The target is a putative conjugative transposon protein from the Terrabacteria group.

Target sequence: MRRYLFDEHTIIANKTLAKEIGLNEALILQQINYWIEINKKTGKNFYEGRYWAYNSIRSWRENDFDYMSLDTVKRTFVKLEKQGYLISGNFNKDPRDKTKWYTIDEEKLFELYEKI

Starting binder sequence: SKKAEAEEAARQAKEAGDKLYNEAKALLDQAKALLAEGKEKNKKEIQELLNKAEVKLDKIPRVWAEGGYVDPEADEDHEGLKSQYYDVYYANQ

Predicted starting complex, target first:
Amino acid sequence: MRRYLFDEHTIIANKTLAKEIGLNEALILQQINYWIEINKKTGKNFYEGRYWAYNSIRSWRENDFDYMSLDTVKRTFVKLEKQGYLISGNFNKDPRDKTKWYTIDEEKLFELYEKI
Amino acid sequence: SKKAEAEEAARQAKEAGDKLYNEAKALLDQAKALLAEGKEKNKKEIQELLNKAEVKLDKIPRVWAEGGYVDPEADEDHEGLKSQYYDVYYANQ
Repeated sequence: MRRYLFDEHTIIANKTLAKEIGLNEALILQQINYWIEINKKTGKNFYEGRYWAYNSIRSWRENDFDYMSLDTVKRTFVKLEKQGYLISGNFNKDPRDKTKWYTIDEEKLFELYEKI
Repeated sequence: SKKAEAEEAARQAKEAGDKLYNEAKALLDQAKALLAEGKEKNKKEIQELLNKAEVKLDKIPRVWAEGGYVDPEADEDHEGLKSQYYDVYYANQ
């Protein structure tokens, strides 16, 4: 029993950020940043002066947040957009593709950090 | 040996992407067959196949990025399969 608590693939959250904006919000921001940093290194998904990550909400849940319900993931993305920590866009080549692209408003996040 | 490690990571990323591509294509082919059989009676099952294909299609560029695999022809093949996904999606509406 105790072995399974610490074996592998633990979720790491920034406690200061989680306290300020919520645990699920912190986890989602951190994971989006992970993909944005990869895209910076590879030069991919650069639009409007920013690097973006894109997936459907279902894909985010299945591939990144399978420990959250689909509804929790959807509501957390909506909340982060409303709070201004996420910026959404659409750079899909196919106009039928409604998948949202996300980036982090680093200025908004910096302003939060300065008030702490 | 850092160059050799990067080349192996890219090879593994290509293999993972190829596997995901083939799985998504198989799901889309199954969805197309169900459409041809009867859209209204199979609508829910077709949507479930589409949902699974979408997840795999979205995962392809992720495994490529993590492993450092870059291939413009592979990018075009991926976009083509996404187009097939949307063909089936809107046919099932």

All structures and outcomes here are computed, so statements about binding are predictions with no affinity measurements behind them.

The first variant makes the replacements V55S and V70Q in the binder, and predicted affinity rises. On the second helix, V55 lies against target R58 and E62, whereas the smaller, polar serine hydrogen-bonds to E62. Position 70, in a loop, goes from no steady contact to grazing target T42 and K44. Binder R62 also gains a hydrogen bond to target N55, although binder D58 loses its bonds to target S56 and S59. Either replacement could account for the gain, and both are carried forward as the parent sequence.

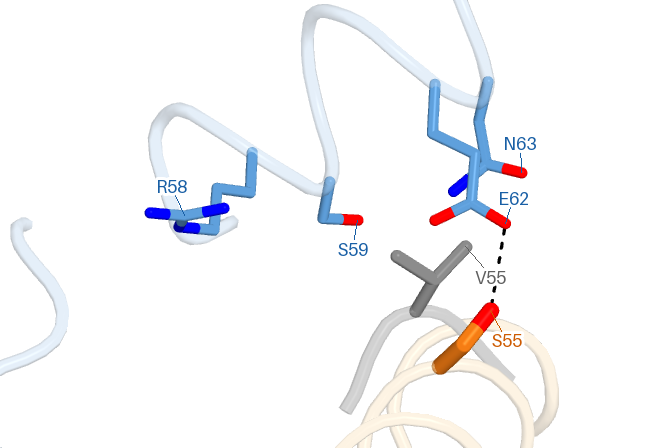
V55S near target R58, S59, E62 and N63, with the old side chain gray, the new one orange and target residues blue. In every panel, a dashed line is a polar contact in that particular model; the description keeps to bonds found in a majority of the models.

With E66D and Q70L, predicted affinity falls sharply. In the parent, binder E66 hydrogen-bonds to target Y34 and rests against W35. Aspartate keeps the charge but is a carbon shorter, so it may not reach that aromatic pair. This is only an inference, since the variant has no reliable modelled placement and the loop changes too. The parent sequence stays.

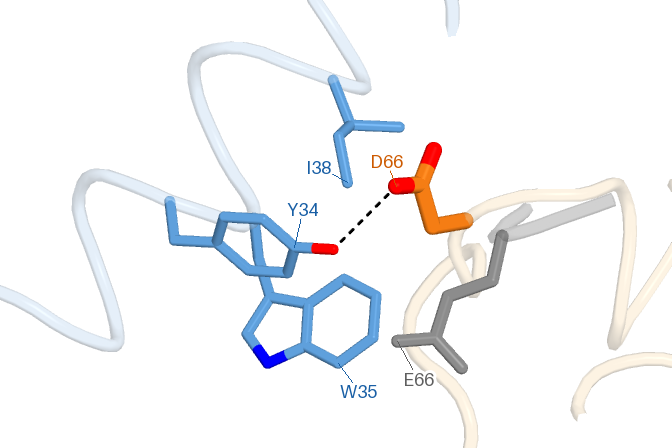
E66D beside target Y34, W35 and I38.

Pairing S55R with E66K leaves predicted affinity about level, so neither is adopted. Binder R55 forms a salt bridge with target E62 but brings its positive charge close to target R58. Lysine at 66 gives up the hydrogen bond to target Y34 while still lying against W35, and binder D58 gains a salt bridge to target R58. Gains and losses may cancel, but a negative charge at 66 is evidently dispensable in this combination.

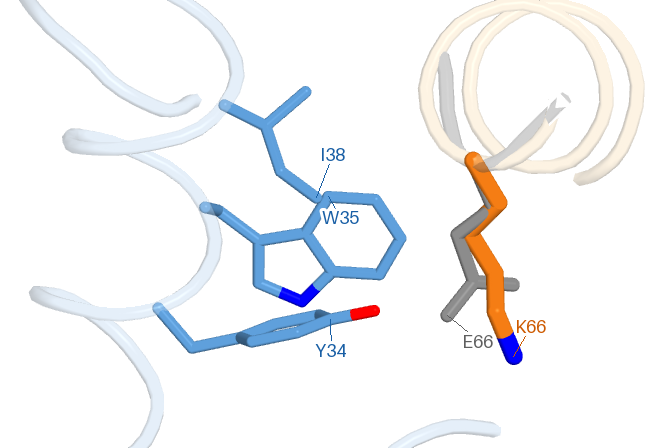
E66K beside target Y34, W35 and I38.

The variant with R62F and Q70D is expected to be a much weaker binder and is set aside. Binder R62, on the second helix, lies against target W35 and N63, hydrogen-bonds to N55 and forms a salt bridge with D64. A rigid, nonpolar phenyl ring may suit these largely polar surroundings poorly. No dependable binding arrangement emerges, leaving its effect unresolved from that of the new loop charge.

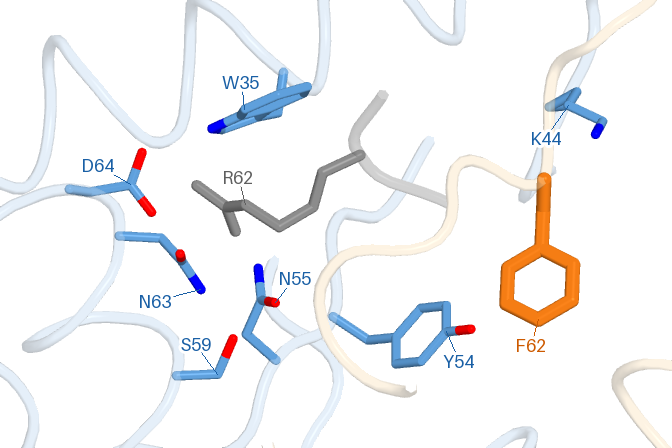
R62F, laid onto the parent's pose, among target W35, K44, Y54, N55, S59, N63 and D64.

R62L and Y90W together bring a steep fall in predicted affinity and are dropped. Leucine keeps the contact with target W35 but loses those with N55, N63 and D64. On the third helix, tryptophan lies against target R96, as Y90 does, so the larger ring finds no new partner. Binder S83 also loses its backbone hydrogen bond to R96. Retaining the contacts with W35 and R96 is apparently not enough.

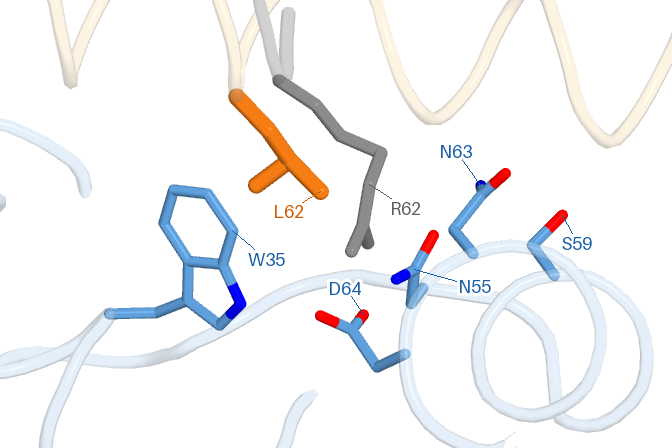
R62L near target W35, N55, S59, N63 and D64.

Predicted affinity drops heavily with A65V and K82N, and the parent is retained. Binder A65 sits against target W35, where a branched valine could be too bulky. On the third helix, binder K82 forms a salt bridge with target D97, which a short, neutral asparagine cannot reproduce. Both explanations are tentative because the model cannot place this variant with confidence.

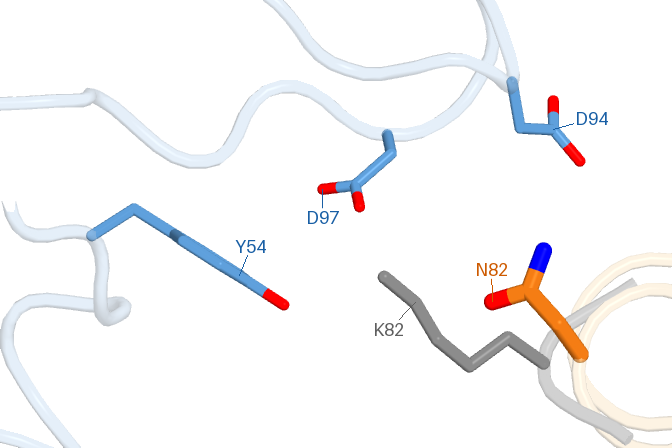
K82N, laid onto the parent's pose, near target Y54, D94 and D97.

Next come N51D and K59Q, which leave predicted affinity essentially unchanged and are not kept. Binder N51 has no steady contact in the parent, and aspartate only brushes target R58 despite their opposite charges. Glutamine at 59 touches target N63 more lightly than lysine does. The backbone hydrogen bond from binder S83 to target R96 also disappears, so losing it need not be costly.

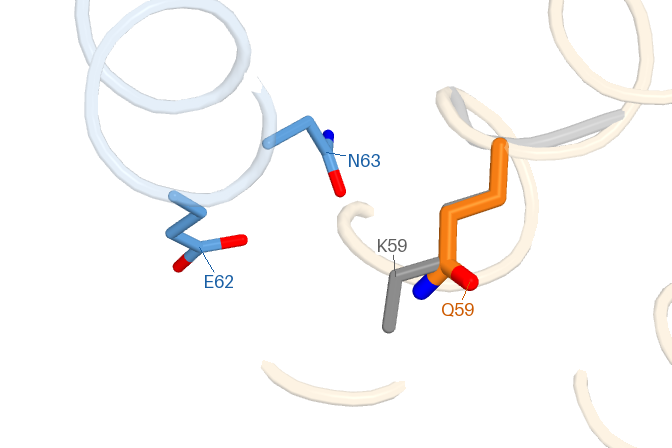
K59Q beside target E62 and N63.

Combining R62L with E79R gives what is expected to be a far weaker binder, which is rejected. Leucine again removes the polar end of binder residue 62. Meanwhile, binder E79 on the third helix lies against target K93, so arginine could set like charges together. No trustworthy model of the complex is available to confirm this, but two poor results sharing R62L make the leucine a suspect.

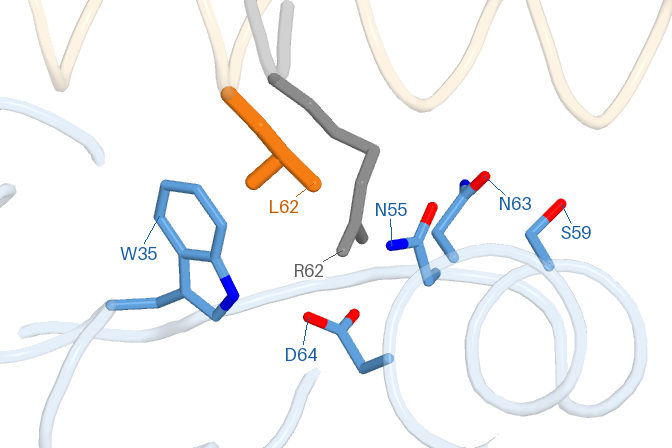
R62L near target W35, N55, S59, N63 and D64.

When D58N accompanies D87S, predicted affinity falls, and the parent stands. Binder N58 keeps the aspartate's contact with target S59 and adds hydrogen bonds to target N55 and S59, while binder R62 loses its own bond to N55. On the third helix, serine trades the D87 salt bridge with target R96 for a hydrogen bond. Removing the two negative charges may cost more than the new bonds return.

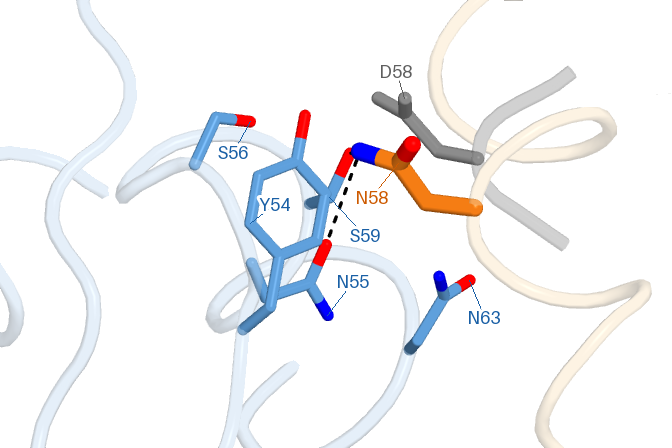
D58N near target Y54, N55, S56, S59 and N63.

A variant carrying R62H and E76K shows a large fall in predicted affinity and goes no further. The binder shifts on the target, with H62 lying against target Y54 and N55 and making a backbone hydrogen bond to N55. Its former contacts with target W35, N63 and D64 are gone. Binder position 76 has no steady contact before or after, making histidine the likelier cause, although the added positive charge could act at a distance.

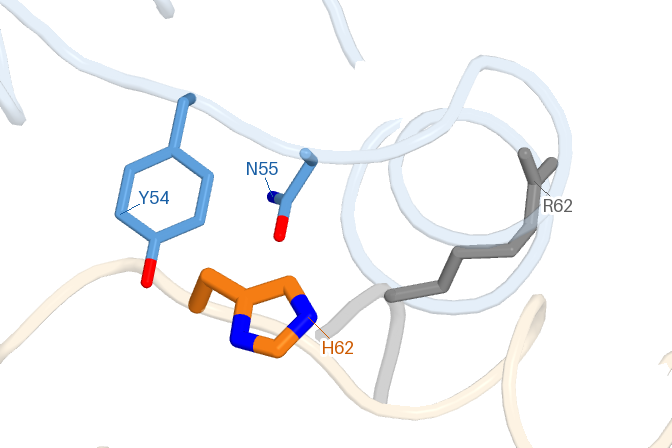
R62H near target Y54 and N55, with the old binder laid onto the new pose.

E66Q with Y90H is expected to be a weaker binder, so the parent remains. Glutamine preserves the hydrogen bond to target Y34 and the contact with W35. Histidine, smaller than tyrosine, only skims target R96, and binder S83 loses its backbone bond to that arginine. Reduced aromatic cover over R96 is a plausible cause, though the charge lost at 66 cannot be excluded.

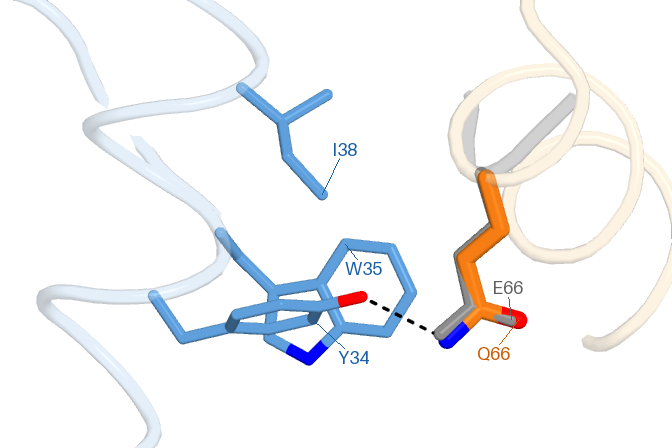
E66Q beside target Y34, W35 and I38.

With A65S and K82I, predicted affinity falls a long way, and both are discarded. Serine still touches target W35, and isoleucine touches target D97 but cannot form lysine's salt bridge. The binder moves, losing contacts from its second helix to target S59, E62 and N63. Placing a hydrocarbon against a carboxylate is a likely penalty, but the serine may contribute as well.

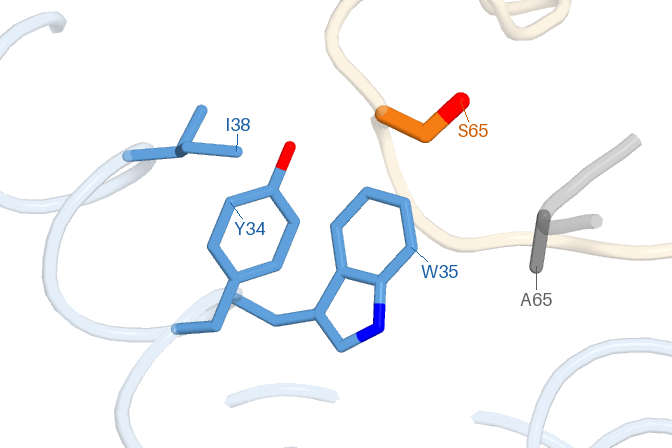
A65S near target Y34, W35 and I38, with the old binder laid onto the new pose.

The replacements R62V and E66I also send predicted affinity sharply down and are not retained. In the parent, both binder residues lie against target W35 while their polar ends reach other partners, including target N55 and Y34. Valine and isoleucine branch near the backbone, favor helices less and have no polar ends. These properties may explain why no convincing bound arrangement is found.

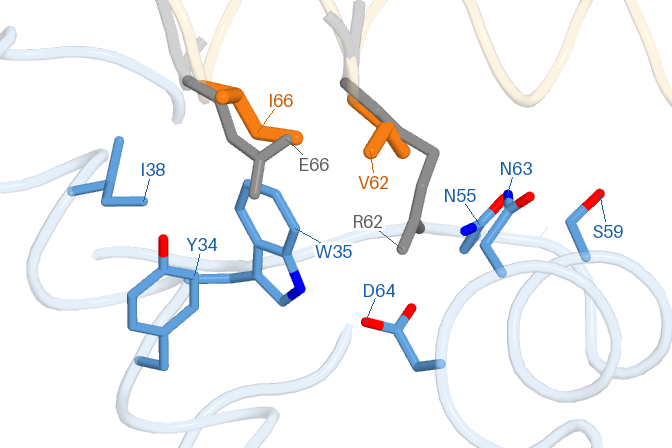
R62V and E66I among target Y34, W35, I38, N55, S59, N63 and D64.

Introducing E66Y and Y86W yields a much weaker predicted binder, leaving the parent in place. On the third helix, binder Y86 lies against target R96 and D97 and hydrogen-bonds to D97. Tryptophan is larger and lacks the hydroxyl, while tyrosine at 66 may crowd target Y34 and W35. The variant's position on the target is too uncertain to tell which matters.

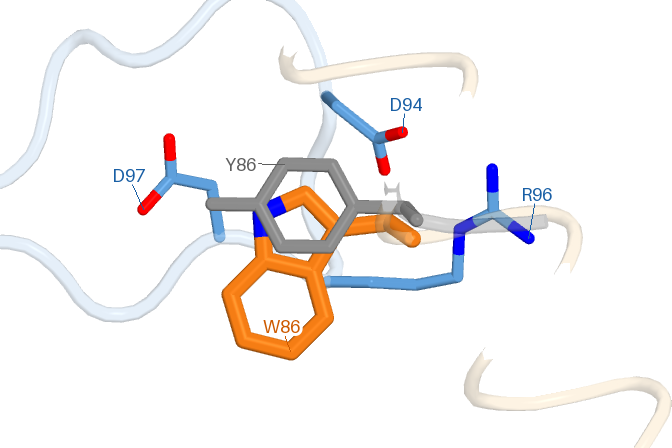
Y86W near target D94, R96 and D97.

For S55I with E66R, predicted affinity falls steeply, and the pair is set aside. Isoleucine exchanges serine's hydrogen bond for packing against target R58 and E62, much like the starting valine. Arginine at 66 still hydrogen-bonds to target Y34 and touches W35. Binder K59 loses contact with target N63 and binder R62 its bond to target N55, but these modest changes do not explain so large a fall.

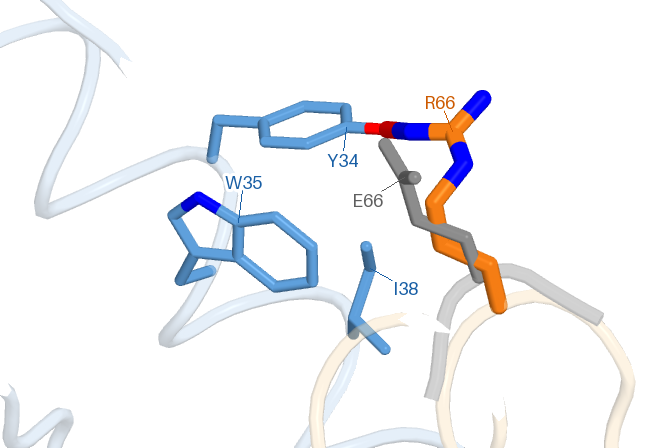
E66R beside target Y34, W35 and I38.

Q70L and D75Q together leave predicted affinity much as it is, and the parent is kept. Leucine in the binder's loop settles more fully against target T42 and K44. Glutamine at 75, on the third helix, gives up a salt bridge with K44, while binder E79 gains one with target K93. Since leucine is tolerated here, E66D becomes the likelier cause of the earlier fall with E66D and Q70L.

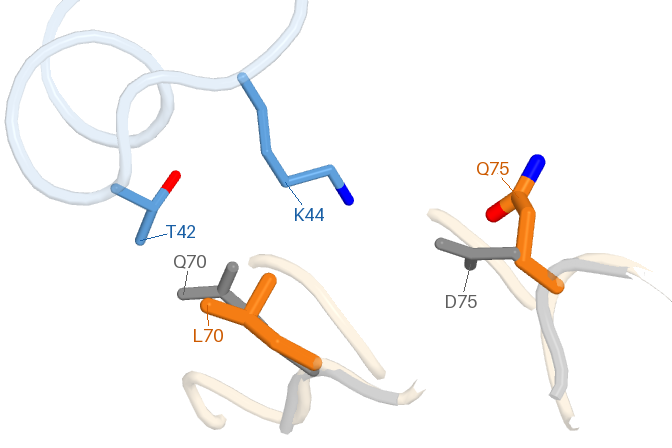
Q70L and D75Q beside target T42 and K44.

With S55V and R62Q, predicted affinity rises. Valine restores the starting contacts with target R58 and E62. Glutamine stays against target W35 but gives up arginine's contacts with target N55, N63 and D64, so that salt bridge is not essential. Nearby, binder N51 meets target R58, binder E54 meets target S56, and binder D58 hydrogen-bonds to the S56 backbone. A slim, neutral, polar residue at 62 may let the helix seat better, though valine could be equally responsible. Both replacements enter the parent sequence.

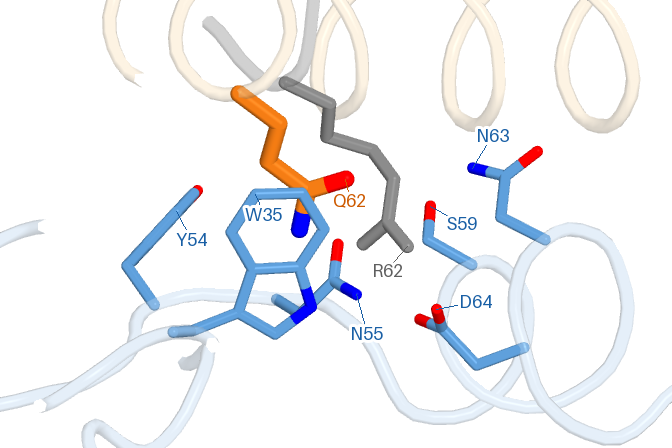
R62Q near target W35, Y54, N55, S59, N63 and D64.

Applied to this new parent, Y86K and Y90E cause a large fall in predicted affinity and are not adopted. Both binder tyrosines lie against target R96, and Y86 also hydrogen-bonds to D97. Although lysine and glutamate could in principle pair with those charges, neither makes steady contact. The binder shifts and loses the salt bridges from its K82 to target D97 and its E54 to target R58. The rings seem to supply a packing surface that flexible, charged side chains do not.

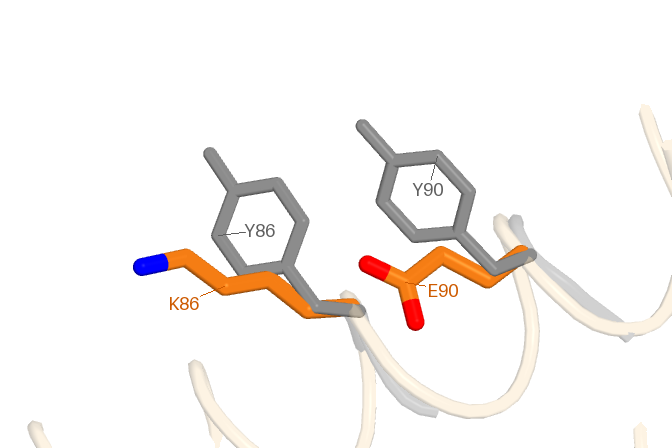
Y86K and Y90E, with the old binder laid onto the new pose and no target residue close enough to draw.

The best design overall is the variant made with S55V and R62Q. It differs from the start only by R62Q and V70Q, has a confidently modelled interface and is expected to be a much stronger binder.

Final binder sequence: SKKAEAEEAARQAKEAGDKLYNEAKALLDQAKALLAEGKEKNKKEIQELLNKAEVKLDKIPQVWAEGGYQDPEADEDHEGLKSQYYDVYYANQ

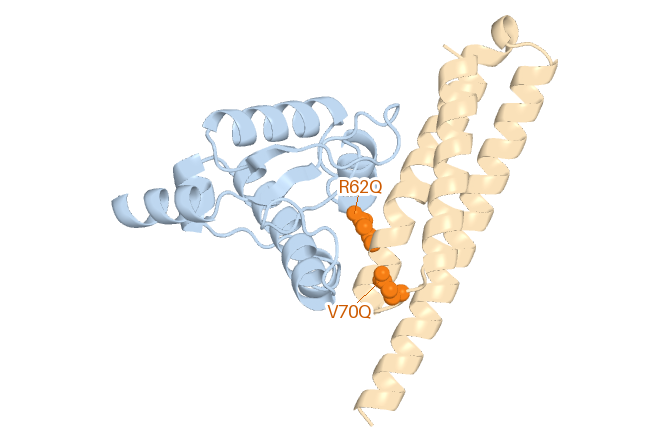
The final complex, with the target pale blue, the binder pale orange and side chains that differ from the start as orange spheres.

The predictions favor a binder that engages this target with two helices. On the second helix, N51 hydrogen-bonds to target R58, E54 forms a salt bridge with it, V55 lies against target R58 and E62, and D58 hydrogen-bonds to target S56 and S59. Target W35 and Y34 appear to suit a small alanine at binder position 65 and flexible, polar side chains at 62 and 66, with glutamine and glutamate there in the best design.

On the third helix, the predictions favor tyrosines at 86 and 90 against target R96, supported by hydrogen bonding from binder S83 and a salt bridge from binder D87. Binder K82 supplies the positive partner for target D97 and hydrogen-bonds to target Y54. Binder positions 51, 59, 70 and 75 tolerate some change.

The changes to avoid are hydrophobic or ring-shaped residues at 62, aspartate, isoleucine, tyrosine or arginine at 66, removal of the charges at 58, 82 and 87, and replacement of A65 or either tyrosine. Because every variant carries two replacements, these predicted preferences are firmer for the combinations than for any single residue.